# Stepwise mutation of a nanobody designed against SigE

Target, the ECF RNA polymerase sigma factor SigE from Planctomycetia: MSDTEPPDWSAVIHQHAERVFRIAYRILGSVHDAEDVSQEVFTEAMSVHRSGMVRTWTGLMVRLATVRALDRLRRNQGRPGALPNGDFTPSPEPQPDQELIATELATWLRGEIESLPTQQAAIFSLAYFEQLSRNEIATALDVSPEAVSTTLYKARKRLSSRLAVIQGEKS

Starting nanobody (VHH): EVQLVESGGGQVETGGSLRLSCQASGSTFGRAMIAWFRQRPGKEREFVATIQSRRSSPTYGSSVKGRFTISRDNAKSTVYLQMNSLKPEDTAVYYCYAYLSGRFSWGQGTQVTVSS

Predicted complex (target, then binder):
């Protein structure tokens, strides 16, 4: 259920901090950049709450984390020198078979996120990582349900082709 | 973990000024986001102002914008809240809050009372 009431901000941050950091880290690949984005997200959430624009706290946090991380990634692309993924660290824990499939999808989605406009990257993230419905995504991002459907249709076609390749089927 | 101690609260008349201080212990102060919240009688805690670890533009709640100024002095591990043009509705317990790397801490609070 969405948290549209003025909240205990300590509880809001505690509830969302891990998710916000994880989303930012997956886009940026840097612990320090992900921390900076996390602070920006919570700062902005405190401001937006009073404007009456919050639909759900979960949707807001995911949108802000994604948008601010993508904004920062684009600024990094414009700097001279390398664009390294120097601080990527895979999970050290053993994982079940469903984690192997999730890892392949996450890798593919990261590739799409890096190459997609911000709106499309956010739609992908909300659908595949946060499992929001079409209408929830449209509401969270303030976009038309048609734009969400178009983006997800293309993603599902590419995902089906990708899964067929992973499973050894010809595309 | 960061421990936070607020000071500077007290009683002041409408239109007056107070300066709150939030002093942090611990070596990670310079990287923490520091915020002020307040809890008015019978109300939930509400956001007042925040300042990130970098010197980005501070953010203010709409009811205090233009009257309150947040600043930080990393050499003293202290964040200040300068409160000007105080009103009776500013009467509250003011809490300092720190966030860094998924961890957060609250101070004990300091009372501000604005009389008519």
């Amino acid at each position: 259920m969405s948290d549209t009431e003025p909240p205990d901000w300590s509880a809001v941050i505690h509830q969302h901090a891990e998710r916000v950091f994880r989303i930012a880290y997956r886009i940026l690949g840097s612990v320090h950049d992900a921390e900076d984005v996390s602070q920006e997200v919570f700062t902005e959430a405190m401001s937006v709450h009073r404007s009456g624009m919050v639909r759900t706290w979960t949707g807001l946090m995911v949108r802000l984390a994604t948008v601010r991380a993508l904004d920062r990634l684009r600024r990094n692309q414009g700097r001279p020198g390398a664009l390294p993924n120097g601080d990527f660290t895979p999970s050290p824990e053993p994982q079940p078979d469903q984690e192997l499939i999730a890892t392949e999808l996450a890798t593919w989605l990261r590739g799409e996120i890096e190459s997609l406009p911000t709106q499309q990257a956010a739609i992908f993230s909300l659908a595949y990582f946060e499992q929001l419905s079409r209408n929830e995504i449209a509401t969270a991002l303030d976009v038309s349900p048609e734009a969400v459907s178009t983006t997800l249709y293309k993603a599902r076609k590419r995902l089906s082709s990708r899964l067929a390749v992973i499973q050894g089927e010809k595309s | 973990e960061v421990q936070l101690v607020e000071s500077g609260g007290g009683q002041v008349e409408t239109g007056g000024s107070l300066r709150l201080s939030c002093q942090a212990s611990g070596s990670t102060f310079g990287r923490a986001m520091i915020a002020w919240f307040r809890q008015r009688p019978g109300k939930e805690r509400e956001f007042v102002a925040t300042i990130q670890s970098r010197r980005s533009s501070p953010t203010y709640g709409s009811s205090v914008k233009g009257r309150f100024t947040i600043s930080r002095d990393n050499a003293k591990s202290t964040v200040y809240l300068q409160m000007n043009s105080l009103k009776p509705e500013d009467t509250a317990v003011y809490y300092c809050y720190a966030y860094l790397s998924g961890r957060f801490s609250w101070g004990q609070g300091t009372q501000v009372t604005v009389s008519s």

The site was largely helical. Target residues W9, I13, A17, F42 and M46 offered nonpolar surface, alongside the polar S10, H14, Q39 and T43 and the acidic E35, D36 and E40. The starting nanobody engaged it with all three CDRs and with framework residues F37, F47 and W106. Numbering is sequential along each chain and follows no antibody scheme.

All structures and effects described here were computed by structure prediction, and none was measured. Each step was compared with the reference, the best design up to that point.

## 1. T50I

T50I, in CDR2, was computed to be unfavorable. The threonine had rested against target T43, whereas the isoleucine variant could not be placed reliably on the target. The mutation removed a hydroxyl and added bulk, either of which may have suited this polar neighbor poorly. The starting design remained the reference.

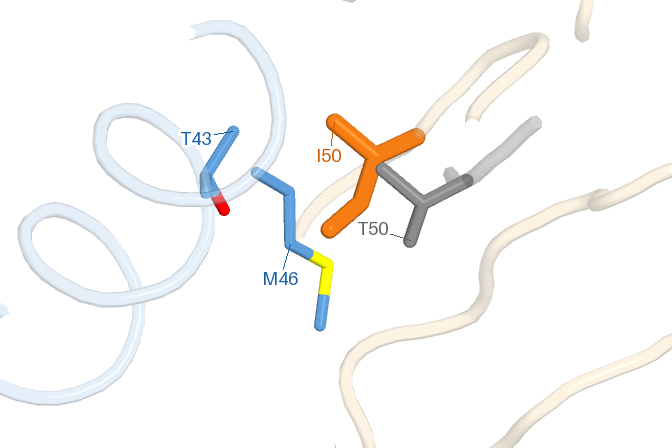
Binder mutation T50I with target T43 and M46, showing the old side chain in gray, the new one in orange and target residues in blue. In every panel, a dashed line is a polar contact in that particular model; the description keeps to bonds found in a majority of the models.

## 2. R31F

The CDR1 mutation R31F was computed to be strongly unfavorable and was discarded. Binder R31 had formed a backbone hydrogen bond to target Q39, and the variant gave no dependable model of the complex. A backbone bond need not depend on the side chain, so this contact did not explain the loss. Possibly a flexible cation suited the nearby acidic surface better than a nonpolar ring.

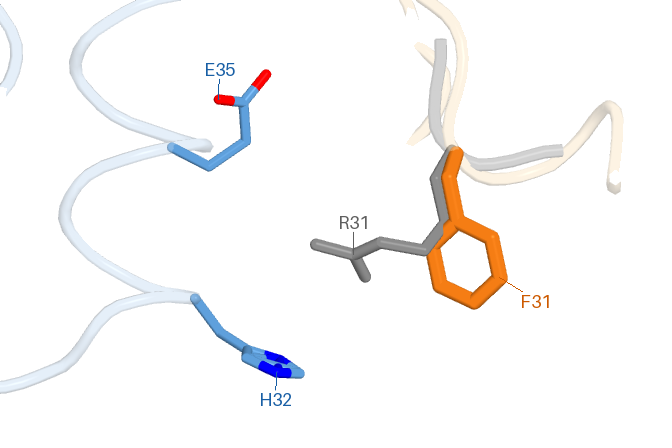
R31F with target H32 and E35, the variant superimposed on the earlier design's pose.

## 3. R31Y/Y99S

Together, R31Y and Y99S were computed to be unfavorable, leaving the reference unchanged. Binder Y99, in CDR3, had lain against target I13, A17, Q39 and F42, a span that serine would be too small to cover. The variant's position was uncertain, however, and the effect of losing this ring could not be separated from that of replacing the arginine beside target Q39.

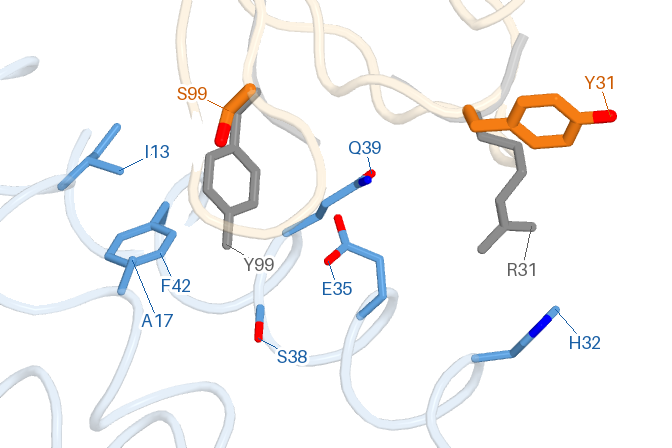
R31Y/Y99S with target I13, A17, H32, E35, S38, Q39 and F42, the variant superimposed on the earlier design's pose.

## 4. L100Y

L100Y, in CDR3, was computed to be favorable, and the variant became the reference. Tyrosine leaned on target E35, as leucine had. The neighboring binder S101 lost its side-chain hydrogen bond to E35, so the contacts offered no clear reason for the gain. A broad side chain with a polar tip may have been a better neighbor for glutamate than a purely aliphatic one.

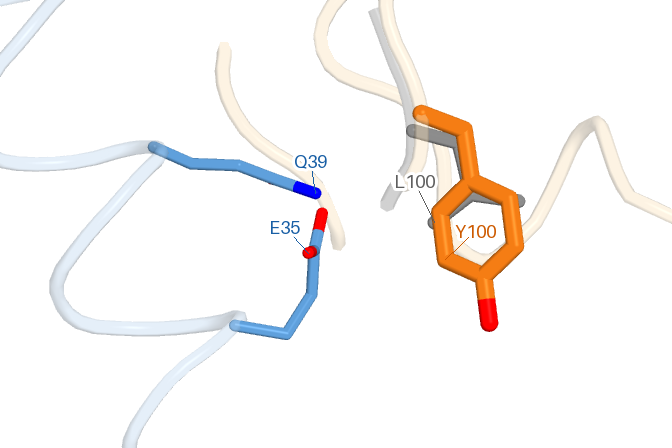
L100Y beside target E35 and Q39.

## 5. Y99W/F104V

The computed effect of Y99W/F104V was strongly unfavorable, and neither mutation was kept. In the reference, binder Y99 covered target I13, A17, Q39 and F42, while binder F104 met target H14. No trustworthy arrangement emerged for the variant. The indole may have been too large for the tyrosine's place, or valine too short to replace the phenyl ring.

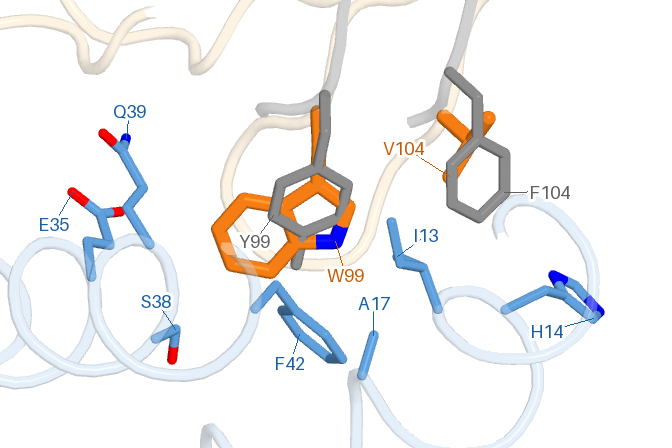
Y99W/F104V among target I13, H14, A17, E35, S38, Q39 and F42.

## 6. Y100T

Y100T was computed to be unfavorable, so tyrosine stayed. Threonine only grazed target E35, suggesting that a short, branched side chain lacked the necessary reach despite its hydroxyl. Elsewhere, binder F37 gained contact with target S10, and binder E44 came close to target D8, a potentially repulsive pairing of negative charges.

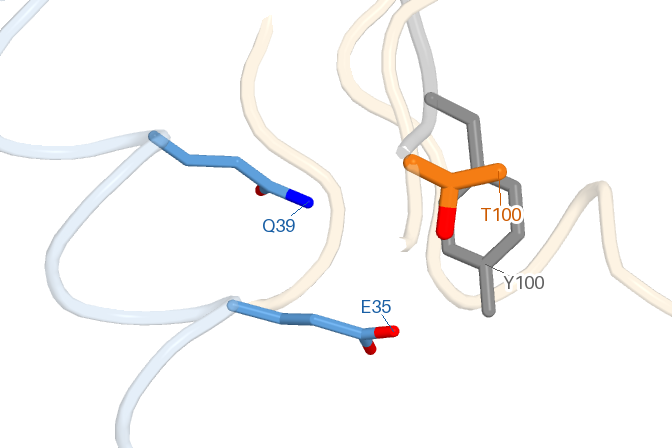
Y100T beside target E35 and Q39.

## 7. T50K/Y99H

For T50K/Y99H, the computed outcome was strongly unfavorable, and the reference stood. Binder T50 had been in contact with target T43 and M46, and binder Y99 with the patch around target I13 and F42. The prediction did not settle on a position for the variant. Lysine may have put too much length and charge in a small space, and histidine offered less nonpolar surface than tyrosine, but either could have been responsible.

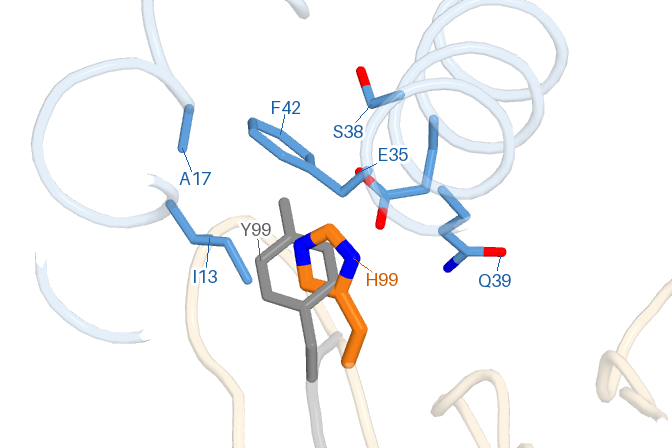
Y99H with target I13, A17, E35, S38, Q39 and F42.

## 8. M33V/F104S

M33V in CDR1 and F104S in CDR3 were jointly computed to be strongly unfavorable and were dropped. Binder M33 had lain along target Q39, and binder F104 against target H14. The variant's contacts could not be read with confidence. Both mutations shortened a side chain, so lost packing at either position was a plausible cause.

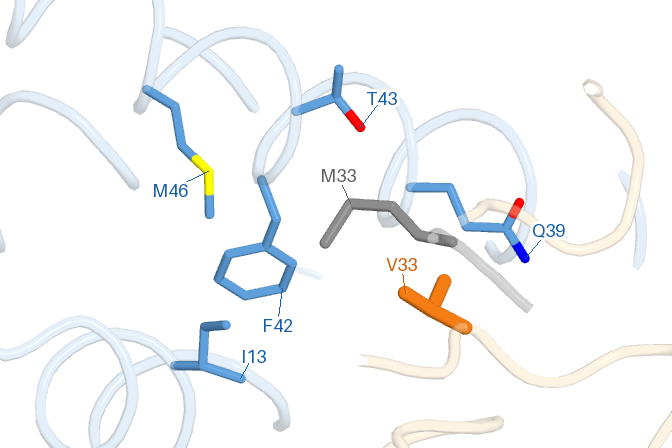
M33V with target I13, Q39, F42, T43 and M46.

## 9. S53A/G102V

S53A/G102V was computed to be favorable, and both mutations entered the reference. In CDR2, alanine gave up the serine's side-chain hydrogen bond to target Q39 but preserved the backbone one. In CDR3, glycine had made no consistent contact, whereas valine settled against target A17, E18 and F21. This added, largely nonpolar packing was the likelier source of the gain, although neither mutation was tested alone.

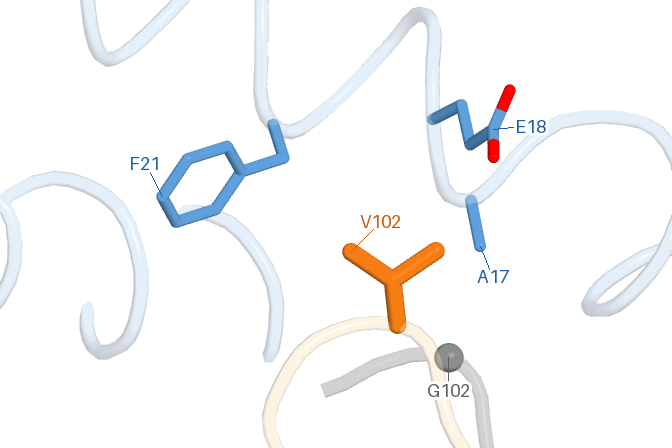
G102V with target A17, E18 and F21.

## 10. Q52N/Y100H

The pair Q52N/Y100H was computed to be about neutral and was not adopted. Binder Q52 had spanned target Q39, E40 and T43, while the shorter asparagine reached only Q39. Histidine maintained the tyrosine's contact with target E35, and binder R31 gained a hydrogen bond to target H32. Both mutations may have been tolerated, or small gains and losses may have cancelled.

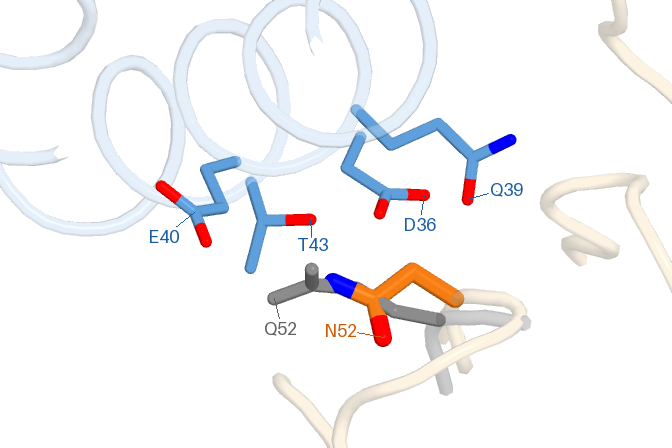
Q52N with target D36, Q39, E40 and T43.

## 11. Y99A/Y100H

Combining Y99A with Y100H was computed to be unfavorable, and both tyrosines were retained. Alanine merely brushed target I13 and Q39 and no longer reached A17 or F42. Binder H100 formed a hydrogen bond to target E35, but binder S101 lost its backbone bond to that residue. Binder Y97 also met target S10, and binder R55 approached the similarly charged target R75. Because Y100H had been part of a neutral pair in step 10, removal of the ring at position 99 was the more probable cause.

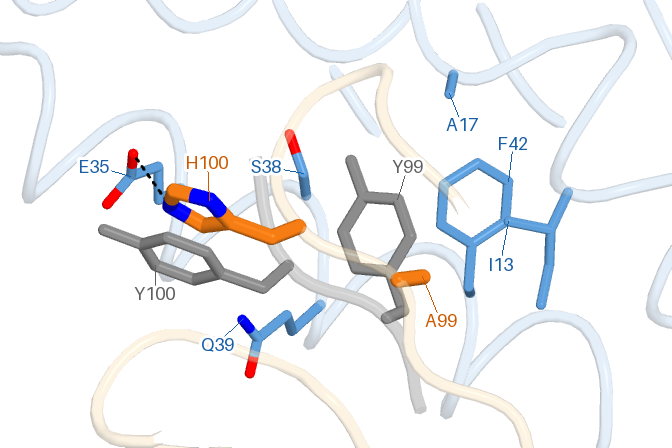
Y99A/Y100H with target I13, A17, E35, S38, Q39 and F42.

## 12. Q52Y/Y97T

Q52Y/Y97T was computed to be strongly unfavorable and was set aside. Binder Q52 had fitted against target Q39, E40 and T43, and binder Y97 against target I13. With no reliable model of the variant complex, crowding by the new ring at position 52 could not be distinguished from loss of nonpolar cover at position 97.

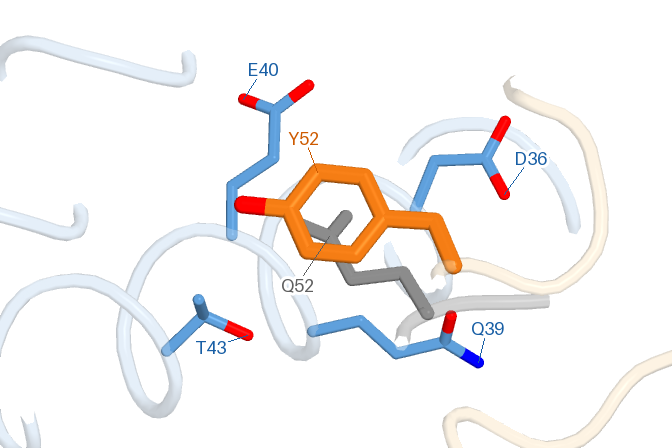
Q52Y with target D36, Q39, E40 and T43.

## 13. Y100K

Y100K left the computed outcome essentially unchanged, and the reference kept its tyrosine. Lysine lay against target E35 without forming a salt bridge. Instead, binder R31 gained salt bridges to target E35 and D36 and a hydrogen bond to the backbone of target H32. These gains may have been offset as binder S101 lost its backbone bond to target E35 and binder V102 lost contact with target A17. Position 100 thus appeared to favor reach and a polar end, with no need for a ring.

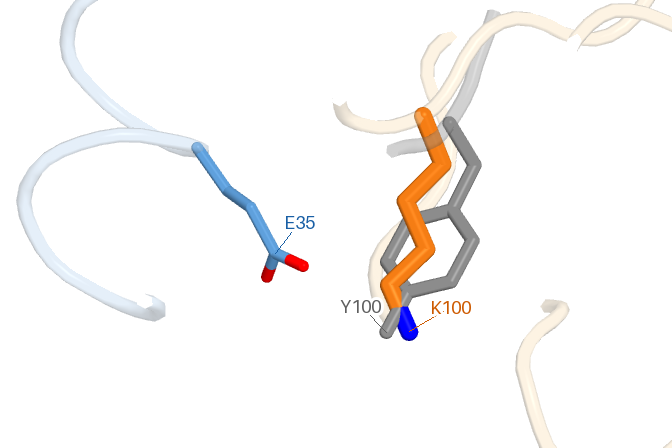
Y100K beside target E35.

## 14. M33L/F104Q

The computed effect of M33L/F104Q was favorable, making this variant the reference. Leucine preserved the methionine's contact with target Q39. Where phenylalanine had rested on target H14, glutamine lay against target S10 and I13 and hydrogen-bonded to the S10 backbone. An amide can supply such a directional bond and a phenyl ring cannot, which may explain the gain, though a contribution from M33L could not be excluded.

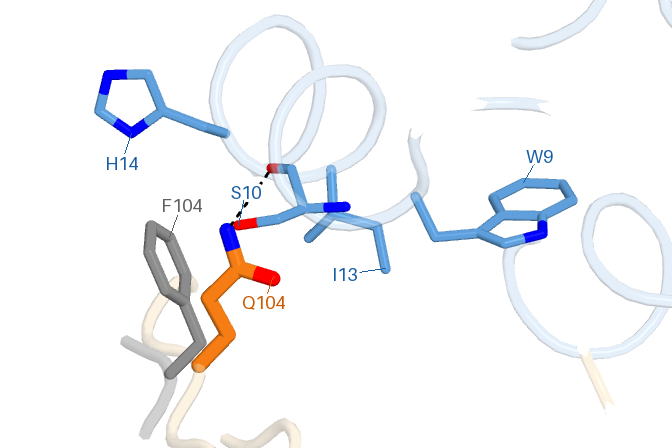
F104Q with target W9, S10, I13 and H14.

## 15. T59L/Q104Y

T59L/Q104Y was computed to be unfavorable and was not carried forward. In CDR2, leucine extended the threonine's contact with target T43 to M46 and S47, and binder Y60 gained a backbone hydrogen bond to target R50. However, binder T50 parted from target T43, and binder Q52 from target E40. Tyrosine at position 104 returned to target H14, giving up the glutamine's interactions with S10 and I13. Either that exchange or the shifts around CDR2 may have outweighed the new contacts.

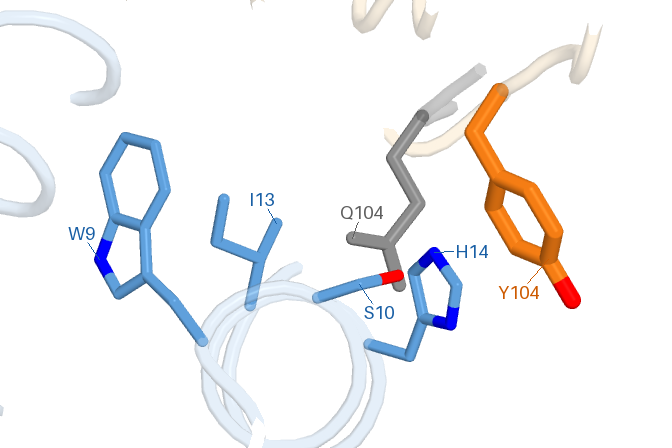
Q104Y with target W9, S10, I13 and H14.

## 16. R54S/V102P

R54S/V102P was computed to be unfavorable, and the reference was retained. Binder R54 had formed a salt bridge with target D36 while lying near the positive target R72. Serine removed that possible repulsion but scarcely reached D36. Proline made only glancing contact with target A17, where valine had covered A17, E18 and F21. Binder Y99 gained contact with target S38, apparently too little to compensate for one or both losses.

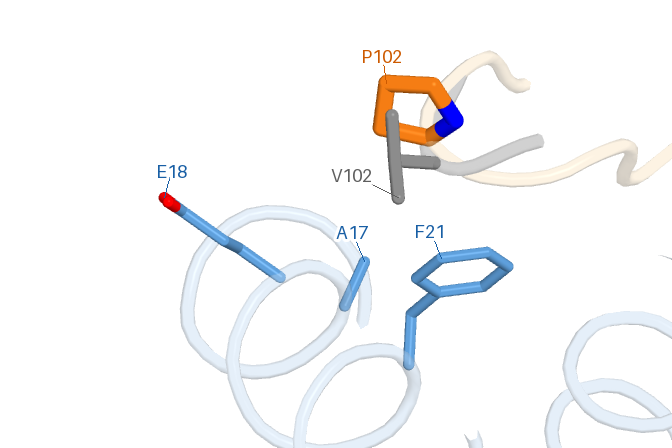
V102P with target A17, E18 and F21.

## The resulting design

The best design overall came from step 14 and carried M33L/S53A/L100Y/G102V/F104Q. It was computed to be far more favorable than the start, with an interface predicted at moderate confidence.

Final nanobody: EVQLVESGGGQVETGGSLRLSCQASGSTFGRALIAWFRQRPGKEREFVATIQARRSSPTYGSSVKGRFTISRDNAKSTVYLQMNSLKPEDTAVYYCYAYYSVRQSWGQGTQVTVSS

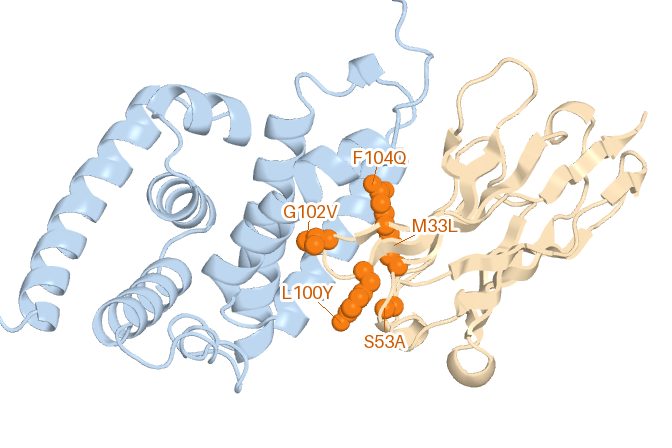
The final complex, with the target in pale blue, the binder in pale orange and side chains that differ from the start as orange spheres.

## What the predictions favored

The predictions favored a CDR3 that matched the mixed chemistry of the site. Binder Y99 covered target I13, A17, Q39 and F42, supported by binder Y97 on target I13 and M46. Beside target E35, binder position 100 did best with a sizeable, polar-ended side chain such as tyrosine or lysine. A compact hydrophobe at 102, facing target A17, E18 and F21, and an amide at 104, reaching the backbone of target S10, each belonged to a favorable pair.

In the other binder loops, the preferred design had R31, L33 and A53 at target Q39, small threonines at 50 and 59 and an amide at 52 around target T43, and R54 paired with target D36. The binder's framework aromatics F37, F47 and W106 covered target W9, S10 and M46 but were never varied.

Single mutations argued against phenylalanine at binder position 31, isoleucine at 50 and threonine at 100. Paired mutations argued, less directly, against replacing Y99, shortening the side chains at 33, 54 or 97, and introducing lysine at 50, tyrosine at 52, leucine at 59, proline at 102, or valine, serine or tyrosine at 104. New contacts did not reliably improve predicted binding when established ones were lost in exchange.